A nanobody against a bacterial WYL domain

An arginine on one loop of our target, a bacterial WYL domain-containing protein, meets two side chains of the starting nanobody: an aspartate pairs with its charge, and a tyrosine lies against it. Nothing here is measured; all structures and binding effects are computed predictions.

Target: MDRDIRRAIANKRLIELLYESKRRVAEPHDYGIQKGAAKLLVYQVGGESSSRIPGWKHLDVAKIERLVVLDQAFRGSRGAAHRHHKSWDVLFARVE

Starting nanobody: EVQLVESGGGVVQPGGSLRLSCVASRINFGSTLFAWYRQTPGNQRDWLATIYNDGYTTYADSVKGRFTVSRDNAKNTVYLQMNSLRPEDTALYYCRDFQYSYWGQGTLVTVSS

Numbering is sequential along each chain, rather than by an antibody scheme. Every swap is in the binder, and each design is made from, and compared with, the best design so far.

1. Problem: The binder's Phe98, in CDR3, packs against target Val25 and Gln72 and forms a backbone hydrogen bond with Gly47. Is F98S expected to increase affinity? Solution: Yes, an increase is expected, and we keep the swap. Ser98 hydrogen-bonds to the backbone of target Val45. Binder Trp47 gains packing on target Ala73 and binder Thr50 bonds to target Gln72, though binder Gln99 loses a backbone bond to target Gly47. A small polar residue may let the surfaces settle together.

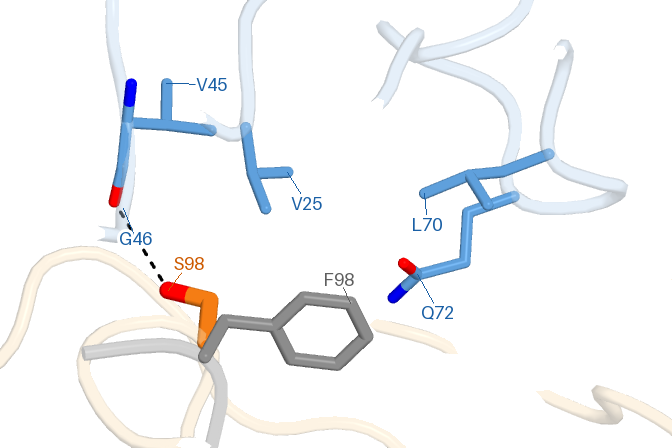
F98S near target Val25, Val45 and Gln72, with the old side chain gray, the new one orange and target residues blue. Each close-up shows one of several predicted models, with close polar atoms joined by dashes; the text goes by what most predictions agree on, which may be fewer bonds.

2. Problem: Binder Leu33, in CDR1, rests on target Val45. What is our best estimate for L33G: stronger, weaker or preserved binding? Solution: Much weaker, by this estimate. No reliable bound arrangement emerges, probably because glycine removes a hydrophobic contact and loosens the loop.

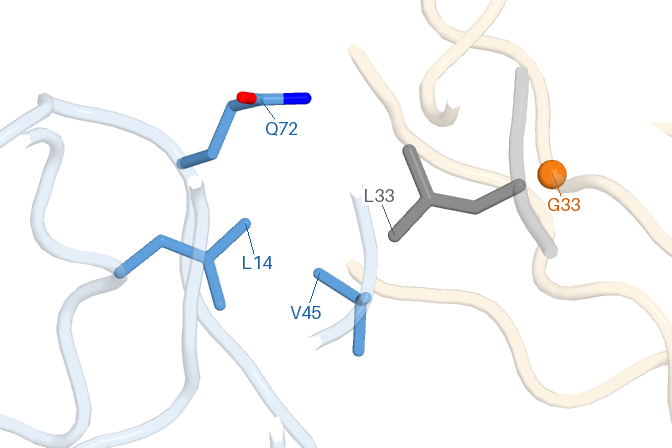
L33G overlaid on the earlier pose, near target Leu14, Val45 and Gln72.

3. Problem: Binder Tyr56, in CDR2, lies against target Arg75. Does Y56H leave affinity intact? Solution: No, predicted affinity drops sharply, and the binder's placement becomes uncertain. Histidine's smaller, more polar ring is likely a poorer partner for arginine's flat, charged end.

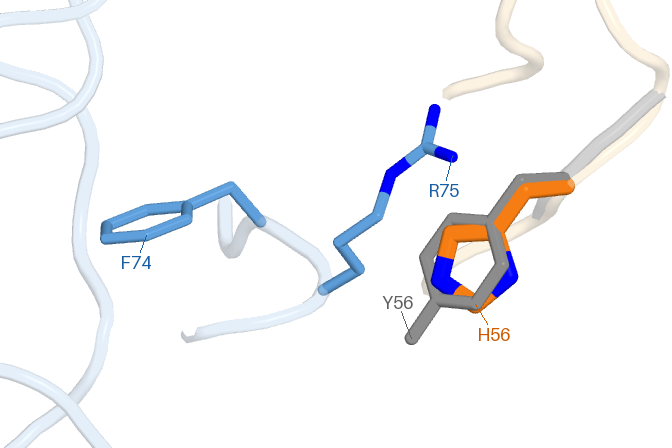
Y56H overlaid on the earlier pose, beside target Phe74 and Arg75.

4. Problem: Binder Asp54 forms a salt bridge with target Arg75, and binder Tyr56 packs against the same arginine. Binder Gln99 only grazes target Arg23 and Gly47. Does D54G+Y56G+Q99E bind more tightly? Solution: No; modelled binding is far weaker, with no dependable pose. Stripping both partners from Arg75 is a plausible cause, but the three swaps cannot be separated.

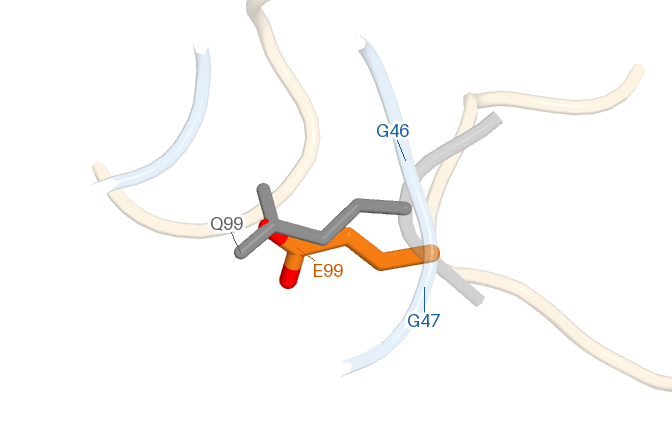
Q99E overlaid on the earlier pose, near target Gly46 and Gly47.

5. Problem: Binder Thr58, in CDR2, hydrogen-bonds to the backbone of target Ala73 and packs against Ala73 and Phe74. Should we expect T58V to raise affinity? Solution: No; a large decrease is expected, and the docking is uncertain. Valine has nearly threonine's shape but no hydroxyl, which suggests the hydrogen bond matters.

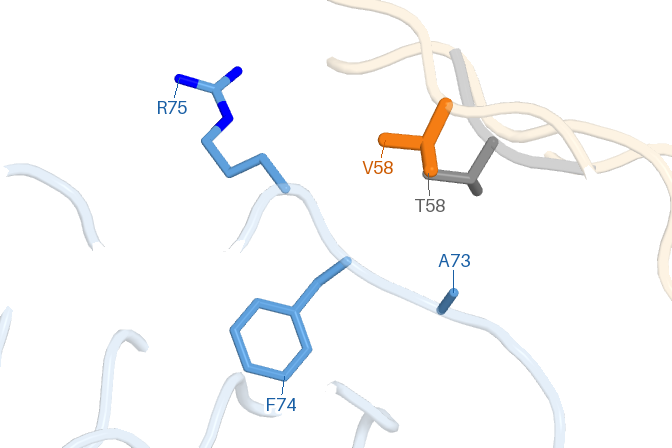
T58V beside target Ala73, Phe74 and Arg75.

6. Problem: In the binder, Thr32 has no steady contact, Leu33 packs on target Val45, and Ser101 brushes target Arg23. Would T32N+L33E+S101T strengthen, weaken or preserve binding? Solution: It weakens predicted binding greatly, leaving no convincing complex. A charged glutamate against the greasy Val45 looks unfavorable, though the other swaps may contribute.

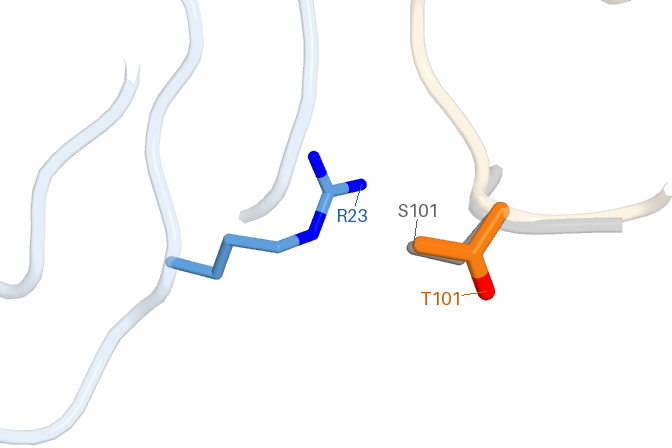
S101T overlaid on the earlier pose, next to target Arg23.

7. Problem: Back to binder Tyr56, which packs against target Arg75. Does affinity survive Y56W intact? Solution: No, computed affinity drops. Trp56 touches both target Arg75 and Phe74, but binder Thr58 loses its bond to target Ala73 and its packing on Phe74. The larger ring seems to gain contact at its neighbor's expense.

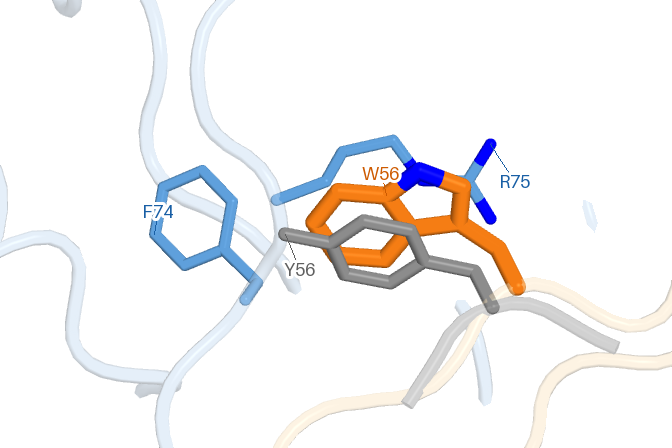
Y56W beside target Phe74 and Arg75.

8. Problem: Binder Tyr52, in CDR2, hydrogen-bonds to target Glu27, while binder Tyr56 lies on target Arg75 and binder Ser101 skims target Arg23. Is Y52R+Y56K+S101R a tighter binder? Solution: No; binding is predicted to be far weaker, and no clear pose is found. Three new positive charges near an arginine-rich surface may be repelled, and two aromatic rings are gone too.

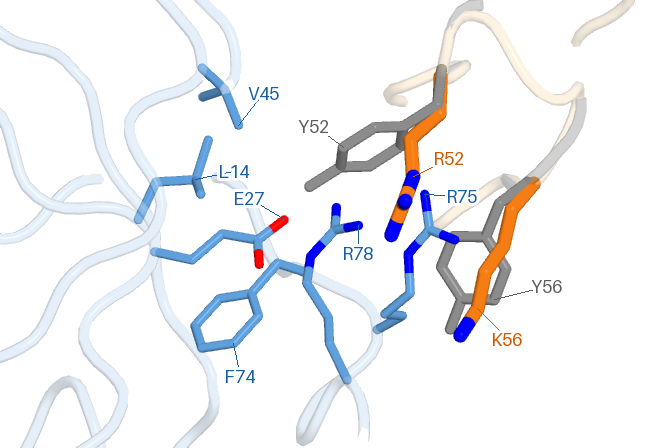
Y52R and Y56K overlaid on the earlier pose, near target Glu27, Phe74, Arg75 and Arg78.

9. Problem: Binder Tyr52 makes its hydrogen bond with target Glu27. Is Y52P expected to increase affinity? Solution: No; a steep decrease is expected, without a trustworthy pose. Proline cannot donate that bond and may distort CDR2.

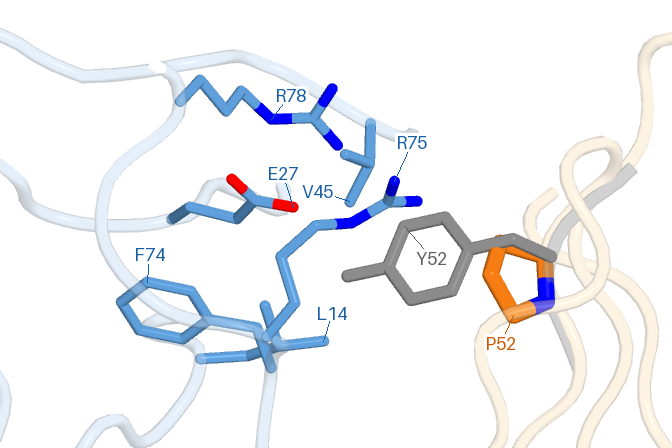
Y52P overlaid on the earlier pose, near target Glu27, Phe74 and Arg75.

10. Problem: Binder Ser101, in CDR3, makes only glancing contact with target Arg23. Do we estimate that S101Y strengthens, weakens or preserves binding? Solution: Weakens, by this estimate. Tyr101 merely brushes target Glu16, and binder Trp47 loses its packing on target Ala73. In these surroundings, the ring apparently finds little to rest on.

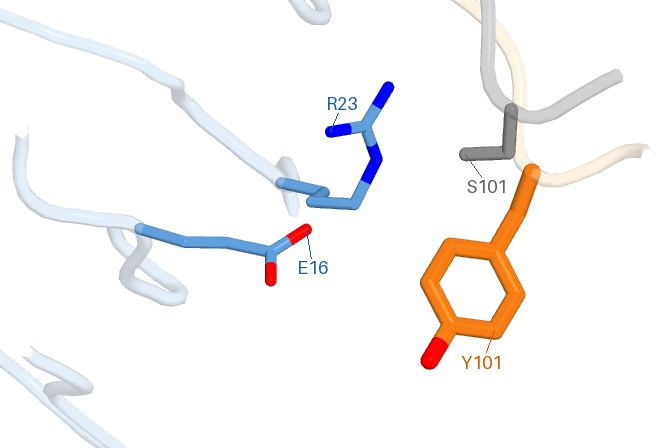
S101Y near target Glu16 and Arg23.

11. Problem: Binder Tyr100, also in CDR3, just reaches target Arg23. Does Y100R leave affinity intact? Solution: No, predicted affinity falls steeply, and the pose is unresolved. The slight original contact hardly explains this; repulsion between the two arginines is one possibility.

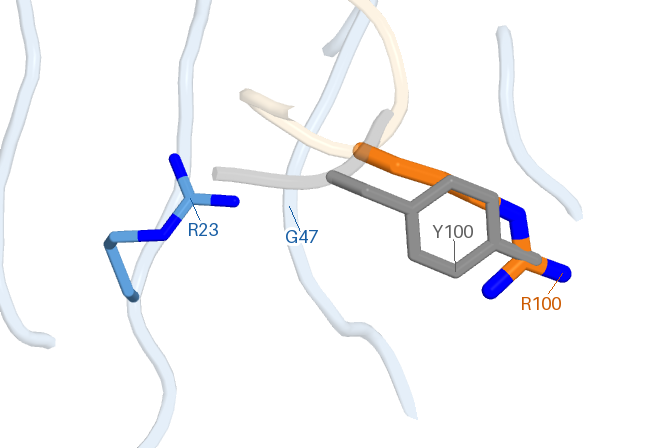
Y100R near target Arg23 and Gly47.

12. Problem: Binder Asp54, in CDR2, pairs its charge with target Arg75. Does the D54Y variant bind more tightly? Solution: No; computed binding is much weaker, with no credible docking. Tyrosine can stack on arginine, but that presumably cannot replace the salt bridge.

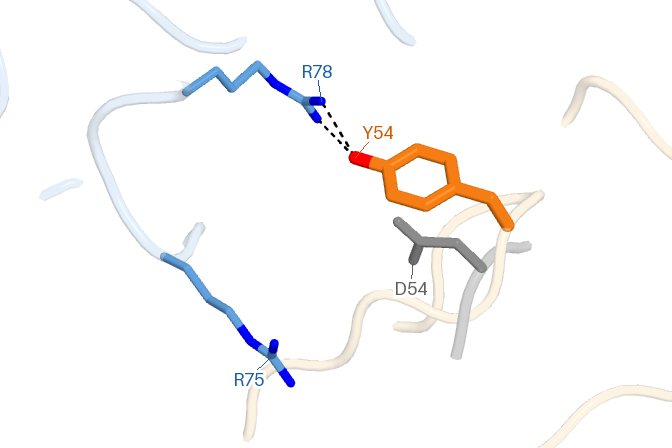
D54Y beside target Arg75 and Arg78.

13. Problem: Binder Thr32, in CDR1, has no lasting contact with the target. Is higher affinity expected from T32V? Solution: Yes, an increase is expected, and the swap stays. Val32 packs against target Val45 and Pro54, while binder Tyr100 gains packing on target Val25 and a hydrogen bond to Gln72. Trading a hydroxyl for a methyl, the same exchange as in design 5, probably suits this nonpolar patch.

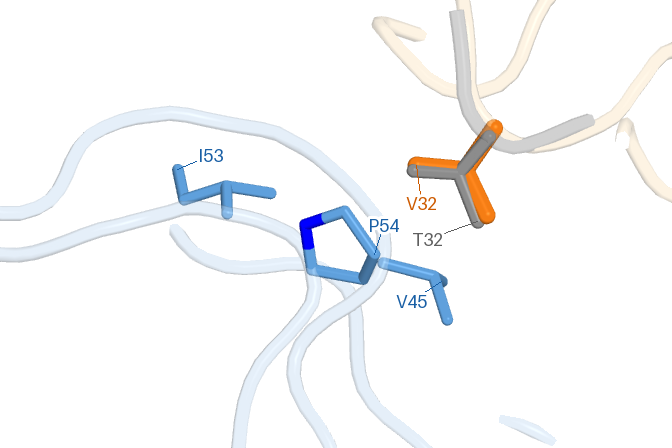
T32V near target Val45, Ile53 and Pro54.

14. Problem: Binder Tyr52 still hydrogen-bonds to target Glu27. What is our estimate for Y52W: stronger, weaker or preserved binding? Solution: Stronger, by this estimate, so we carry it forward. Trp52 keeps the bond to Glu27 and adds packing on target Phe74, although binder Tyr100 loses its recent contacts. The likely advantage is a broader ring that can still donate a hydrogen bond.

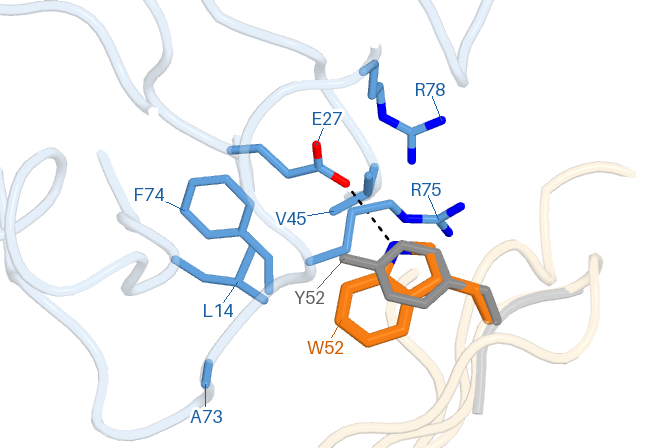
Y52W near target Glu27, Phe74 and Arg75.

15. Problem: Binder Ala35, in CDR1, grazes target Gln72, binder Tyr100 has no steady contact, and binder Ser101 now hydrogen-bonds to target Arg23. Does A35T+Y100S+S101Y leave affinity intact? Solution: Predicted affinity actually increases, and we keep all three swaps. Thr35 packs on Gln72, Ser100 brushes Arg23, and Tyr101 packs against Arg23. Binder Gln99 gains packing on target Gly46 and Gly47, while binder Thr50 loses its bond to Gln72. S101Y alone fared worse in design 10, so its effect seems to depend on context. Perhaps the smaller Ser100 makes room, but no single swap can take the credit.

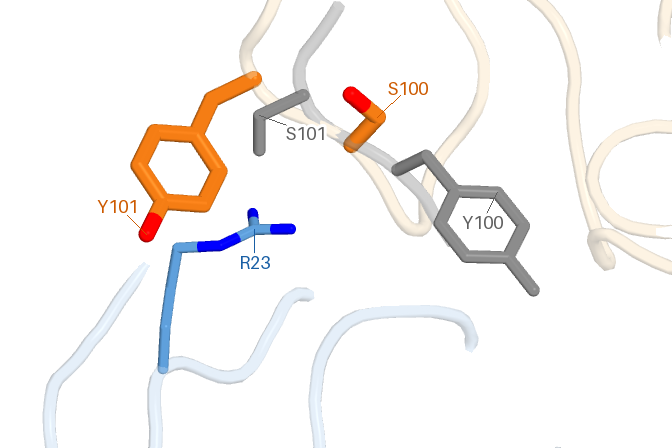
S101Y and Y100S next to target Arg23.

16. Problem: Binder Leu33 rests on target Val45, and binder Thr58 bonds to target Ala73 while packing on Ala73 and Phe74. Binder Ser98 hydrogen-bonds with target Arg23, Val45 and Gly47. Does L33P+T58S+S98Y bind more tightly? Solution: No; modelled binding is far weaker, and the binder has no well-defined position. A bulky ring returns to position 98, proline may bend CDR1, and serine offers less packing than threonine. Any of these could be responsible.

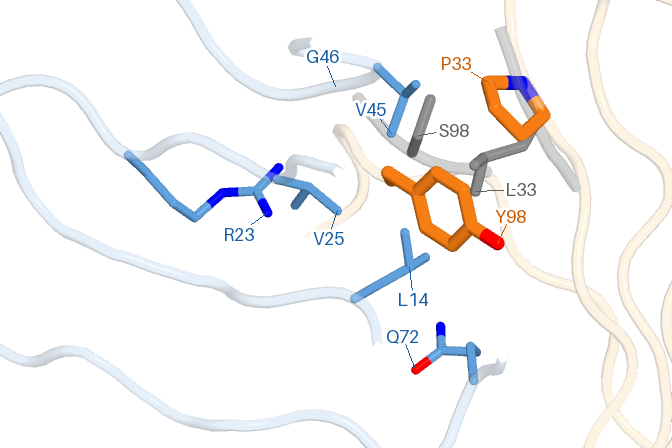
S98Y and L33P overlaid on the earlier pose, near target Arg23, Val25, Val45 and Gln72.

The best overall is design 15, carrying T32V+A35T+Y52W+F98S+Y100S+S101Y. It is predicted to bind far better than the starting nanobody, with a confidently modelled interface.

Final nanobody: EVQLVESGGGVVQPGGSLRLSCVASRINFGSVLFTWYRQTPGNQRDWLATIWNDGYTTYADSVKGRFTVSRDNAKNTVYLQMNSLRPEDTALYYCRDSQSYYWGQGTLVTVSS

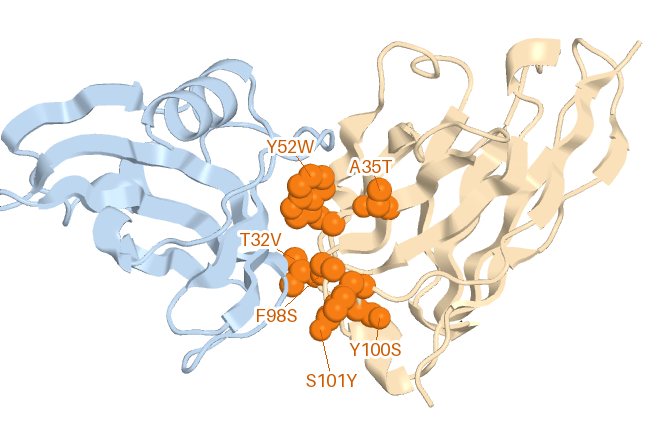
The final complex, with the target pale blue, the binder pale orange and side chains that differ from the start shown as orange spheres.

So what does this target want? Around its Arg75, the predictions favor a negative charge at binder position 54 and tyrosine at 56, ahead of histidine or tryptophan. They favor a large hydrogen-bonding aromatic at binder position 52, spanning target Glu27 and Phe74, and threonine at 58 for the backbone of target Ala73. Target Val45 suits nonpolar partners such as binder Val32 and Leu33, with a small polar residue at binder position 98 to reach its backbone.

Binder Thr35, Ser100 and Tyr101 are supported only as a group. The binder's framework Tyr37 and Trp47 contact target Gln72, and its Gln99 lies along target Gly46 and Gly47, but none of these three is tested alone.

The predictions argue against removing the salt bridge or the hydroxyl at binder position 58, putting glycine at 33 or proline at 52, keeping a bulky ring at 98, and adding positive charge near the target's arginines.